# Mutating a nanobody against an algal barrel protein

The starting design is a nanobody set against the helical face of its target, a stress-response A/B barrel domain-containing protein from Selenastraceae. All structures and binding changes here are predictions, not measurements.

Target sequence: MAAHVQHVVVIKFQEHTSDDQIAAFFADALEMTKHIPGITKFVHGPNCSPEGLTGDFTHAFIMSFESAAARDGYLPHDKHEEFKAKWLPSVEKIFVIDI

Starting nanobody: EVQLVESGGGLVQTGGSLRLSCTASGSTFGIFLMGWYRQVPGTQYELVAGILSGGILLYEDSVKGRFTISRDNAKNTLYLQMNSLKPEDTGMYYCAGFYYTTTEDSWGQGTQVTVSS

Numbering is sequential along each chain, not by an antibody scheme. The binder's CDR2 meets target Asp78, Glu81 and Glu82, while CDR1 rests on Glu81, Lys84, Ala85 and Leu88. CDR3 covers target Leu88, Pro89 and Ile94, and the framework reaches Gln21, Ala85 and Pro89.

Mutations are always in the binder. Each candidate is compared with its parent, the best design so far.

## 1. Thr103Asn + Asp105Met

In CDR3, Thr103 grazes target Ile94 and Asp105 has no steady partner. Is a colleague right that this candidate binds more poorly than the starting design?

Prediction: No, it binds more strongly and becomes the parent. Asn103 hydrogen-bonds to target Lys84, and Met105 lies against target Leu88 and Pro89, although binder Phe32 leaves Leu88. Methionine plausibly suits this nonpolar patch better than aspartate, but neither mutation is tested alone.

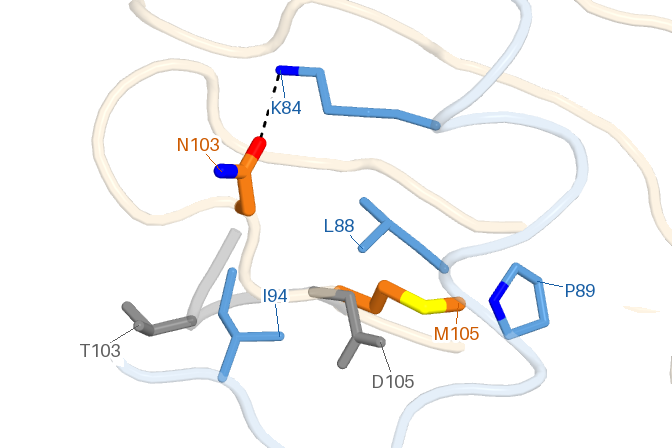
Thr103Asn + Asp105Met near target Lys84, Leu88, Pro89 and Ile94, with old side chains gray (overlaid on the new pose), new ones orange and target residues blue. Throughout, dashed lines are the polar contacts of just the one model drawn; some don't hold up in repeat predictions, and the text doesn't count them.

## 2. Leu52His

Leu52 in CDR2 rests against target Glu81. Would histidine here bind less well than the parent?

Prediction: Yes, far less well, so leucine stays. No reliable pose emerges. A flat, polar ring may be a poor replacement for leucine's branched hydrocarbon.

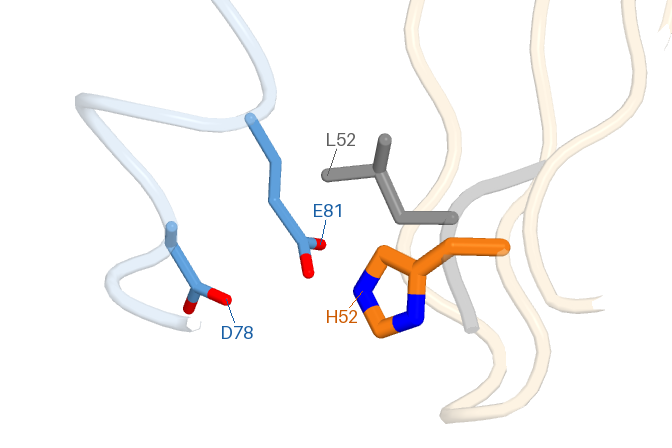
Leu52His overlaid on the parent's pose, with target Asp78 and Glu81.

## 3. Gly54Arg

Gly54 in CDR2 makes no lasting contact with the target. What happens to binding with arginine here?

Prediction: It likely goes up, and the mutation is kept. Arg54 forms a salt bridge with target Asp78, and binder Tyr100 gains a hydrogen bond to target Glu81. A long, positive side chain seems to complement this acidic stretch.

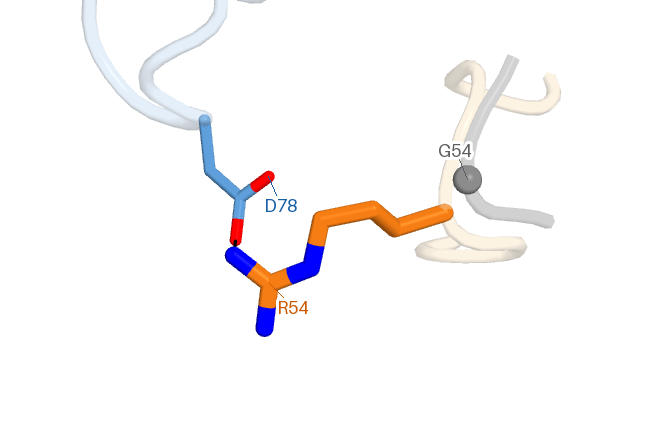
Gly54Arg beside target Asp78.

## 4. Asn103Ala

Asn103 hydrogen-bonds to target Lys84. Does alanine bring about stronger binding?

Prediction: No, it roughly matches the parent, which is retained. Ala103 touches target Ile94 and binder Phe98 gains target Ala85, while binder Tyr100 loses its bond to Glu81. The Lys84 hydrogen bond appears dispensable, or the new packing offsets its loss.

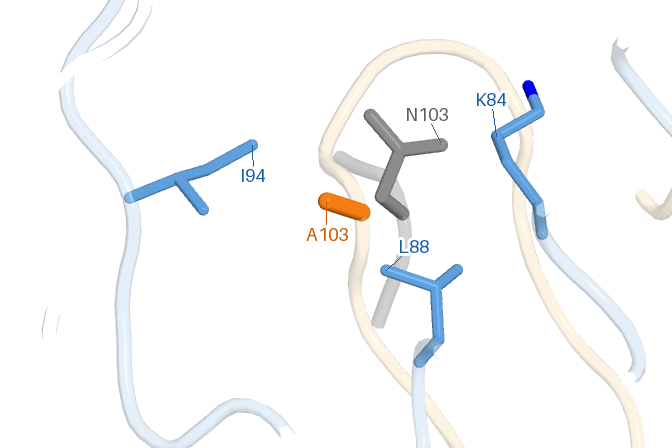
Asn103Ala with target Lys84, Leu88 and Ile94.

## 5. Ile56Lys

Ile56 in CDR2 leans on target Asp78. What is the verdict on lysine?

Prediction: Favorable. Binding improves, giving a new parent. Lys56 keeps the Asp78 contact and adds a salt bridge to target Glu82, while binder Leu52 also reaches Asp78. Lysine probably helps by pairing a hydrocarbon stem with a charged tip.

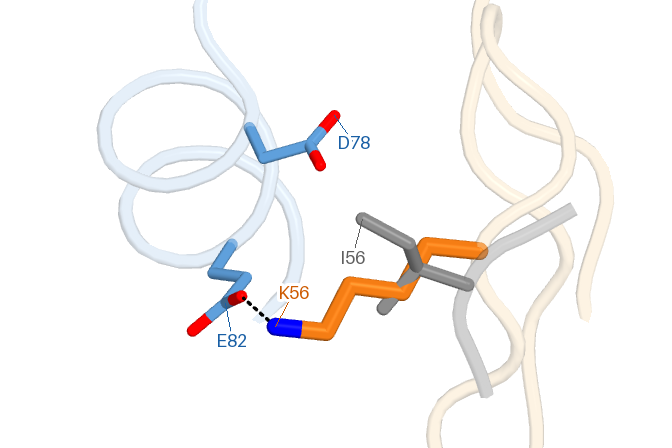
Ile56Lys with target Asp78 and Glu82.

## 6. Ser53Trp + Phe98Tyr

Ser53 hydrogen-bonds to target Glu81 through its backbone and side chain, and Phe98 sits on target Leu88. Is a colleague right to expect poorer binding from this pair?

Prediction: Yes, binding weakens, and both are dropped. Trp53 merely rests on Glu81, and Tyr98 hydrogen-bonds to Glu81 instead of covering Leu88. Binder Met34 gains target Ala85, but binder Phe32 and Leu33 lose contacts. The added bulk may disturb CDR1, though neither mutation can be blamed alone.

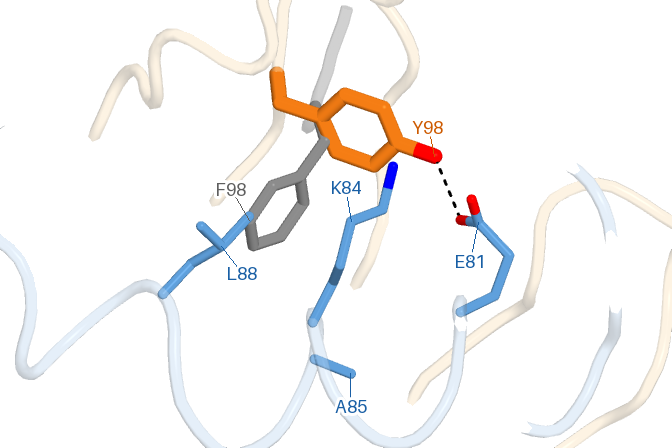
Phe98Tyr with target Glu81, Lys84, Ala85 and Leu88.

## 7. Tyr100Phe

In this comparison, Tyr100 in CDR3 only brushes target Leu75 and Pro76. Would phenylalanine bind less well?

Prediction: No, about as well, and the parent stands. Phe100 just skims target Glu81, suggesting that the tyrosine hydroxyl contributes little.

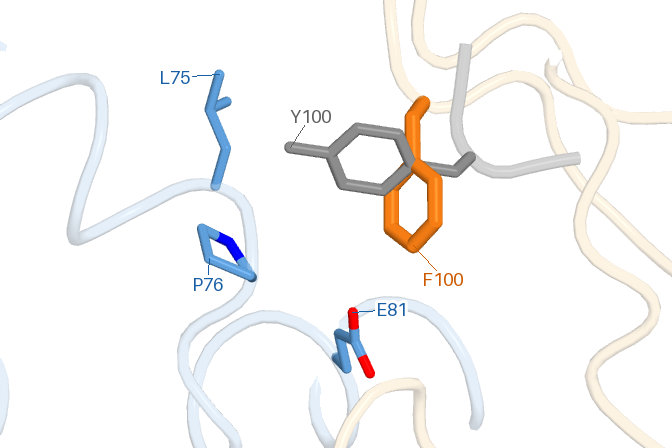
Tyr100Phe with target Leu75, Pro76 and Glu81.

## 8. Leu52Pro

Leu52 now touches target Asp78 and Glu81. What happens to binding with proline?

Prediction: It likely falls sharply, so the candidate is set aside. Its placement on the target is uncertain. Proline lacks leucine's reach and constrains the backbone, which may distort CDR2.

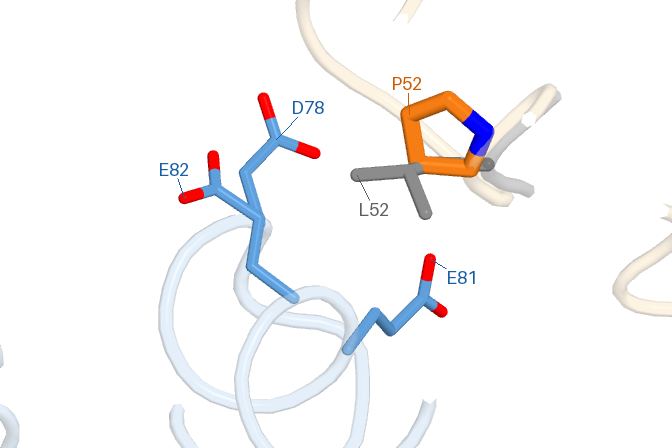
Leu52Pro overlaid on the parent's pose, with target Asp78, Glu81 and Glu82.

## 9. Tyr100Arg + Thr102Gly

Tyr100 grazes target Leu75 and Pro76, while Thr102 now has no steady partner. Does this pair bring about stronger binding?

Prediction: Yes, and both carry forward. Arg100 forms a salt bridge with target Glu81, and Gly102 makes no lasting contact. Binder Ser53 loses its bonds to Glu81, and binder Leu52 leaves Asp78. The charge pair is a plausible cause, but glycine could also help by loosening the loop.

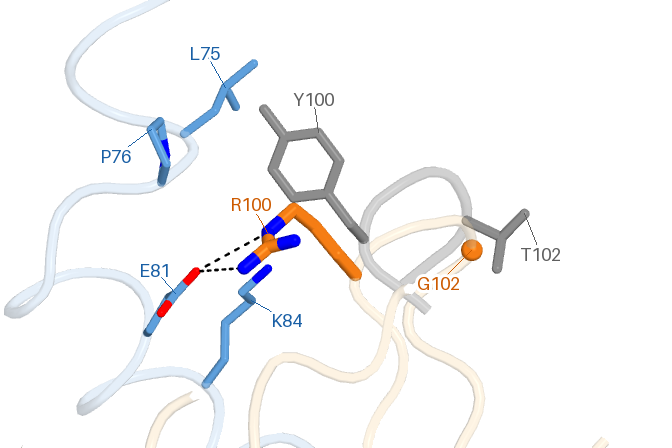
Tyr100Arg + Thr102Gly with target Leu75, Pro76, Glu81 and Lys84.

## 10. Leu52Gly

Leu52 still lies against target Glu81. What is the verdict on glycine?

Prediction: Unfavorable, with much weaker binding, so leucine remains. Gly52 hardly reaches Glu81. Despite new contacts elsewhere, binder Lys56 loses its salt bridge to target Glu82, and binder Phe32 and Gln44 lose packing. Together with histidine and proline, this suggests that leucine's size and shape help seat CDR2.

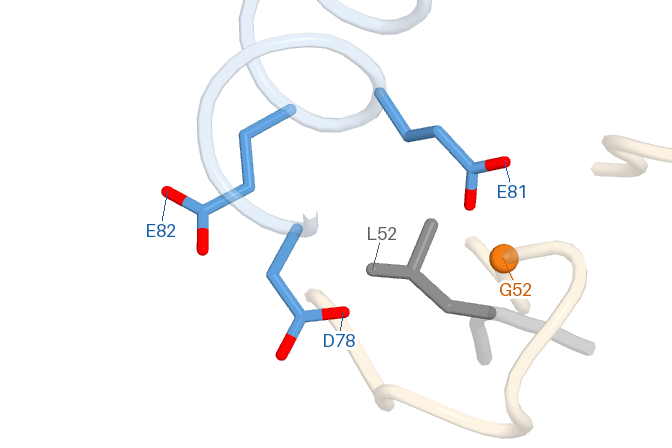
Leu52Gly with target Asp78, Glu81 and Glu82.

## 11. Phe98Leu

Phe98 covers target Ala85, Leu88 and Pro89. Is a colleague right that leucine here binds more poorly?

Prediction: No, binding is comparable, and the parent is unchanged. Leu98 keeps Ala85 and Leu88 but not Pro89, and binder Leu33 slips off Ala85. Nonpolar bulk seems sufficient here without an aromatic ring.

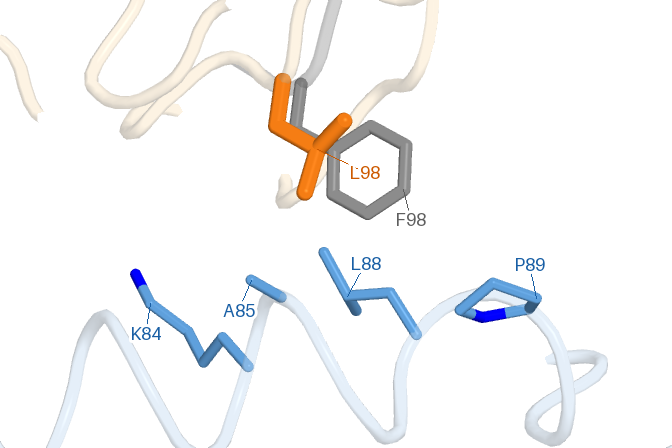
Phe98Leu with target Lys84, Ala85, Leu88 and Pro89.

## 12. Glu104Arg

Glu104 in CDR3 has no stable contact with the target. Would arginine bind less well?

Prediction: No, it would bind better, and it joins the parent. Arg104 has no stable partner either, so contacts do not explain the gain. Longer-range attraction to the target's acidic residues is one possibility.

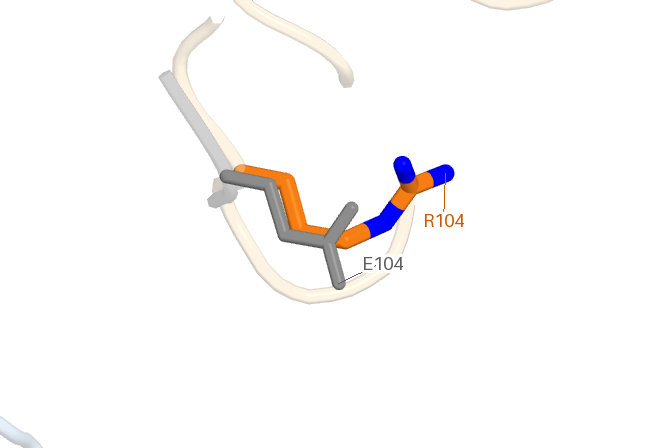
Glu104Arg, with no target residue near enough to draw.

## 13. Leu33Gly

Leu33 in CDR1 sits on target Ala85. What happens to binding with glycine?

Prediction: It likely goes down, and the mutation is discarded. Gly33 loses Ala85, binder Phe32 and Phe98 leave target Leu88, and Phe98 also leaves Pro89. New backbone hydrogen bonds elsewhere apparently cannot replace this nonpolar packing.

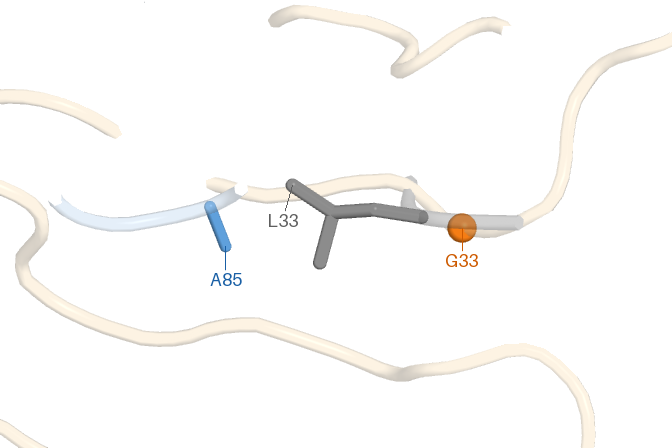
Leu33Gly beside target Ala85.

## 14. Leu33Phe

The parent keeps Leu33 against target Ala85. Does phenylalanine bring about stronger binding?

Prediction: No, binding is similar, so leucine stays. Phe33 retains Ala85, while binder Phe32 trades target Lys84 and Leu88 for Pro76. Covering Ala85 seems useful, but a larger side chain brings no net benefit.

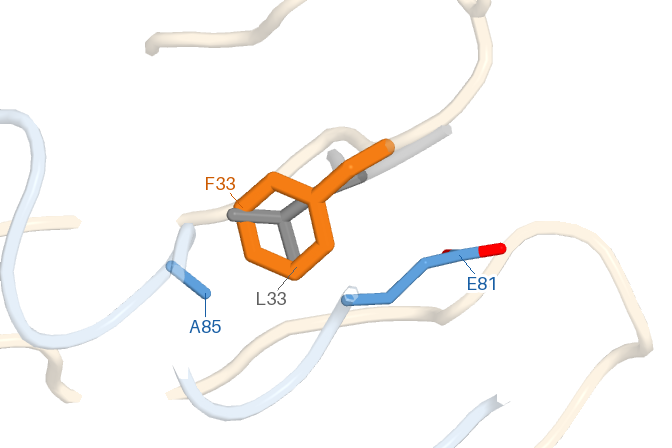
Leu33Phe with target Glu81 and Ala85.

## 15. Lys56Tyr

Lys56 forms a salt bridge with target Glu82 and lies near the like-charged target Lys79. What is the verdict on tyrosine?

Prediction: Unfavorable. Binding is far weaker, and lysine is retained. Tyr56 finds no steady partner and the pose shifts, with CDR3 gaining target Ile94 as binder Phe32 loses Glu81, Lys84 and Leu88. The salt bridge probably outweighs the nearby repulsion, and the bulky ring may also fit poorly.

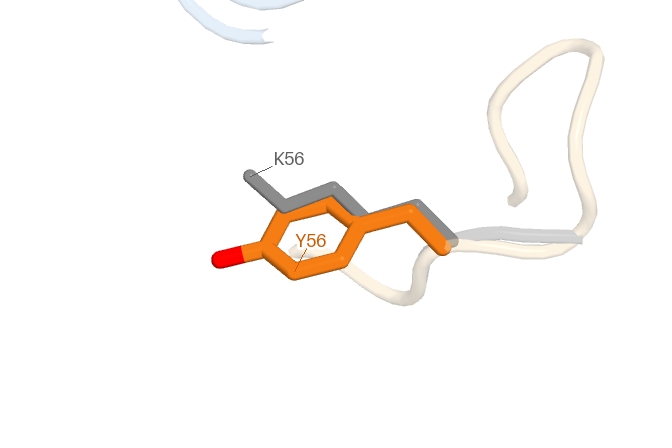
Lys56Tyr with the parent overlaid on the new pose and no target residue near enough to draw.

## 16. Arg54Ile

By now, Arg54 only skims target Asp78. Is a colleague right that isoleucine here binds more poorly?

Prediction: Yes, much more poorly, so arginine stays. No dependable pose is found, and so light a contact hardly explains the loss. Charge may act at a distance, or branched isoleucine may strain a loop that accepts glycine and arginine.

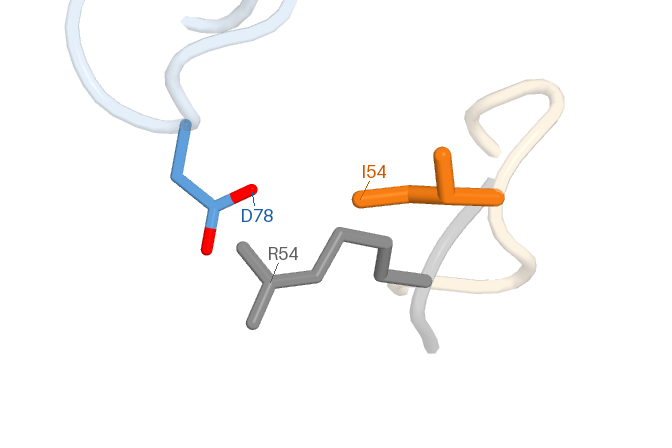
Arg54Ile beside target Asp78.

## The resulting design

Candidate 12 is the best overall, carrying Gly54Arg + Ile56Lys + Tyr100Arg + Thr102Gly + Thr103Asn + Glu104Arg + Asp105Met. It is predicted to bind far better than the start, with a confidently modelled interface.

Final nanobody: EVQLVESGGGLVQTGGSLRLSCTASGSTFGIFLMGWYRQVPGTQYELVAGILSRGKLLYEDSVKGRFTISRDNAKNTLYLQMNSLKPEDTGMYYCAGFYRTGNRMSWGQGTQVTVSS

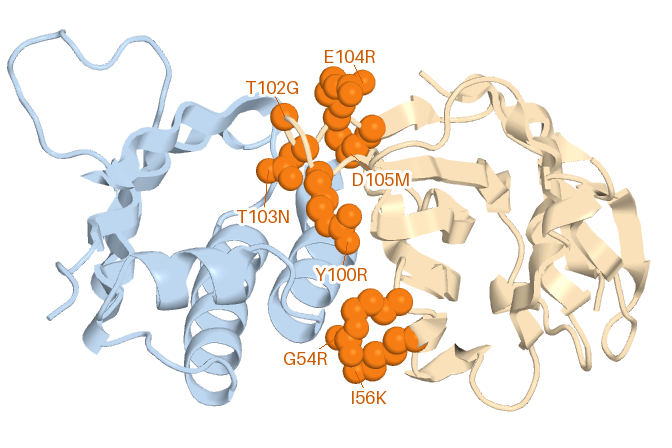
The whole final complex, with the target pale blue, the binder pale orange and side chains that differ from the start as orange spheres.

## What this target wants

The predictions favor long, positive side chains facing the target's acidic Asp78, Glu81 and Glu82, supplied by binder Arg54, Lys56 and Arg100. Arginine is also favored at binder position 104, without direct contact.

They favor nonpolar cover for target Ala85, Leu88 and Pro89, with leucine or phenylalanine at binder positions 33 and 98. Met105 joins this patch, though its separate contribution is unknown. Binder Phe32, Tyr37, Gln44, Tyr45, Leu58 and Trp107 also line the interface but are untested, while position 103 accepts asparagine or alanine.

Binder Leu52, against target Glu81, is preferred to every replacement tried. The predictions argue against histidine, proline or glycine there, glycine at 33, isoleucine at 54, tyrosine at 56, and Ser53Trp + Phe98Tyr together.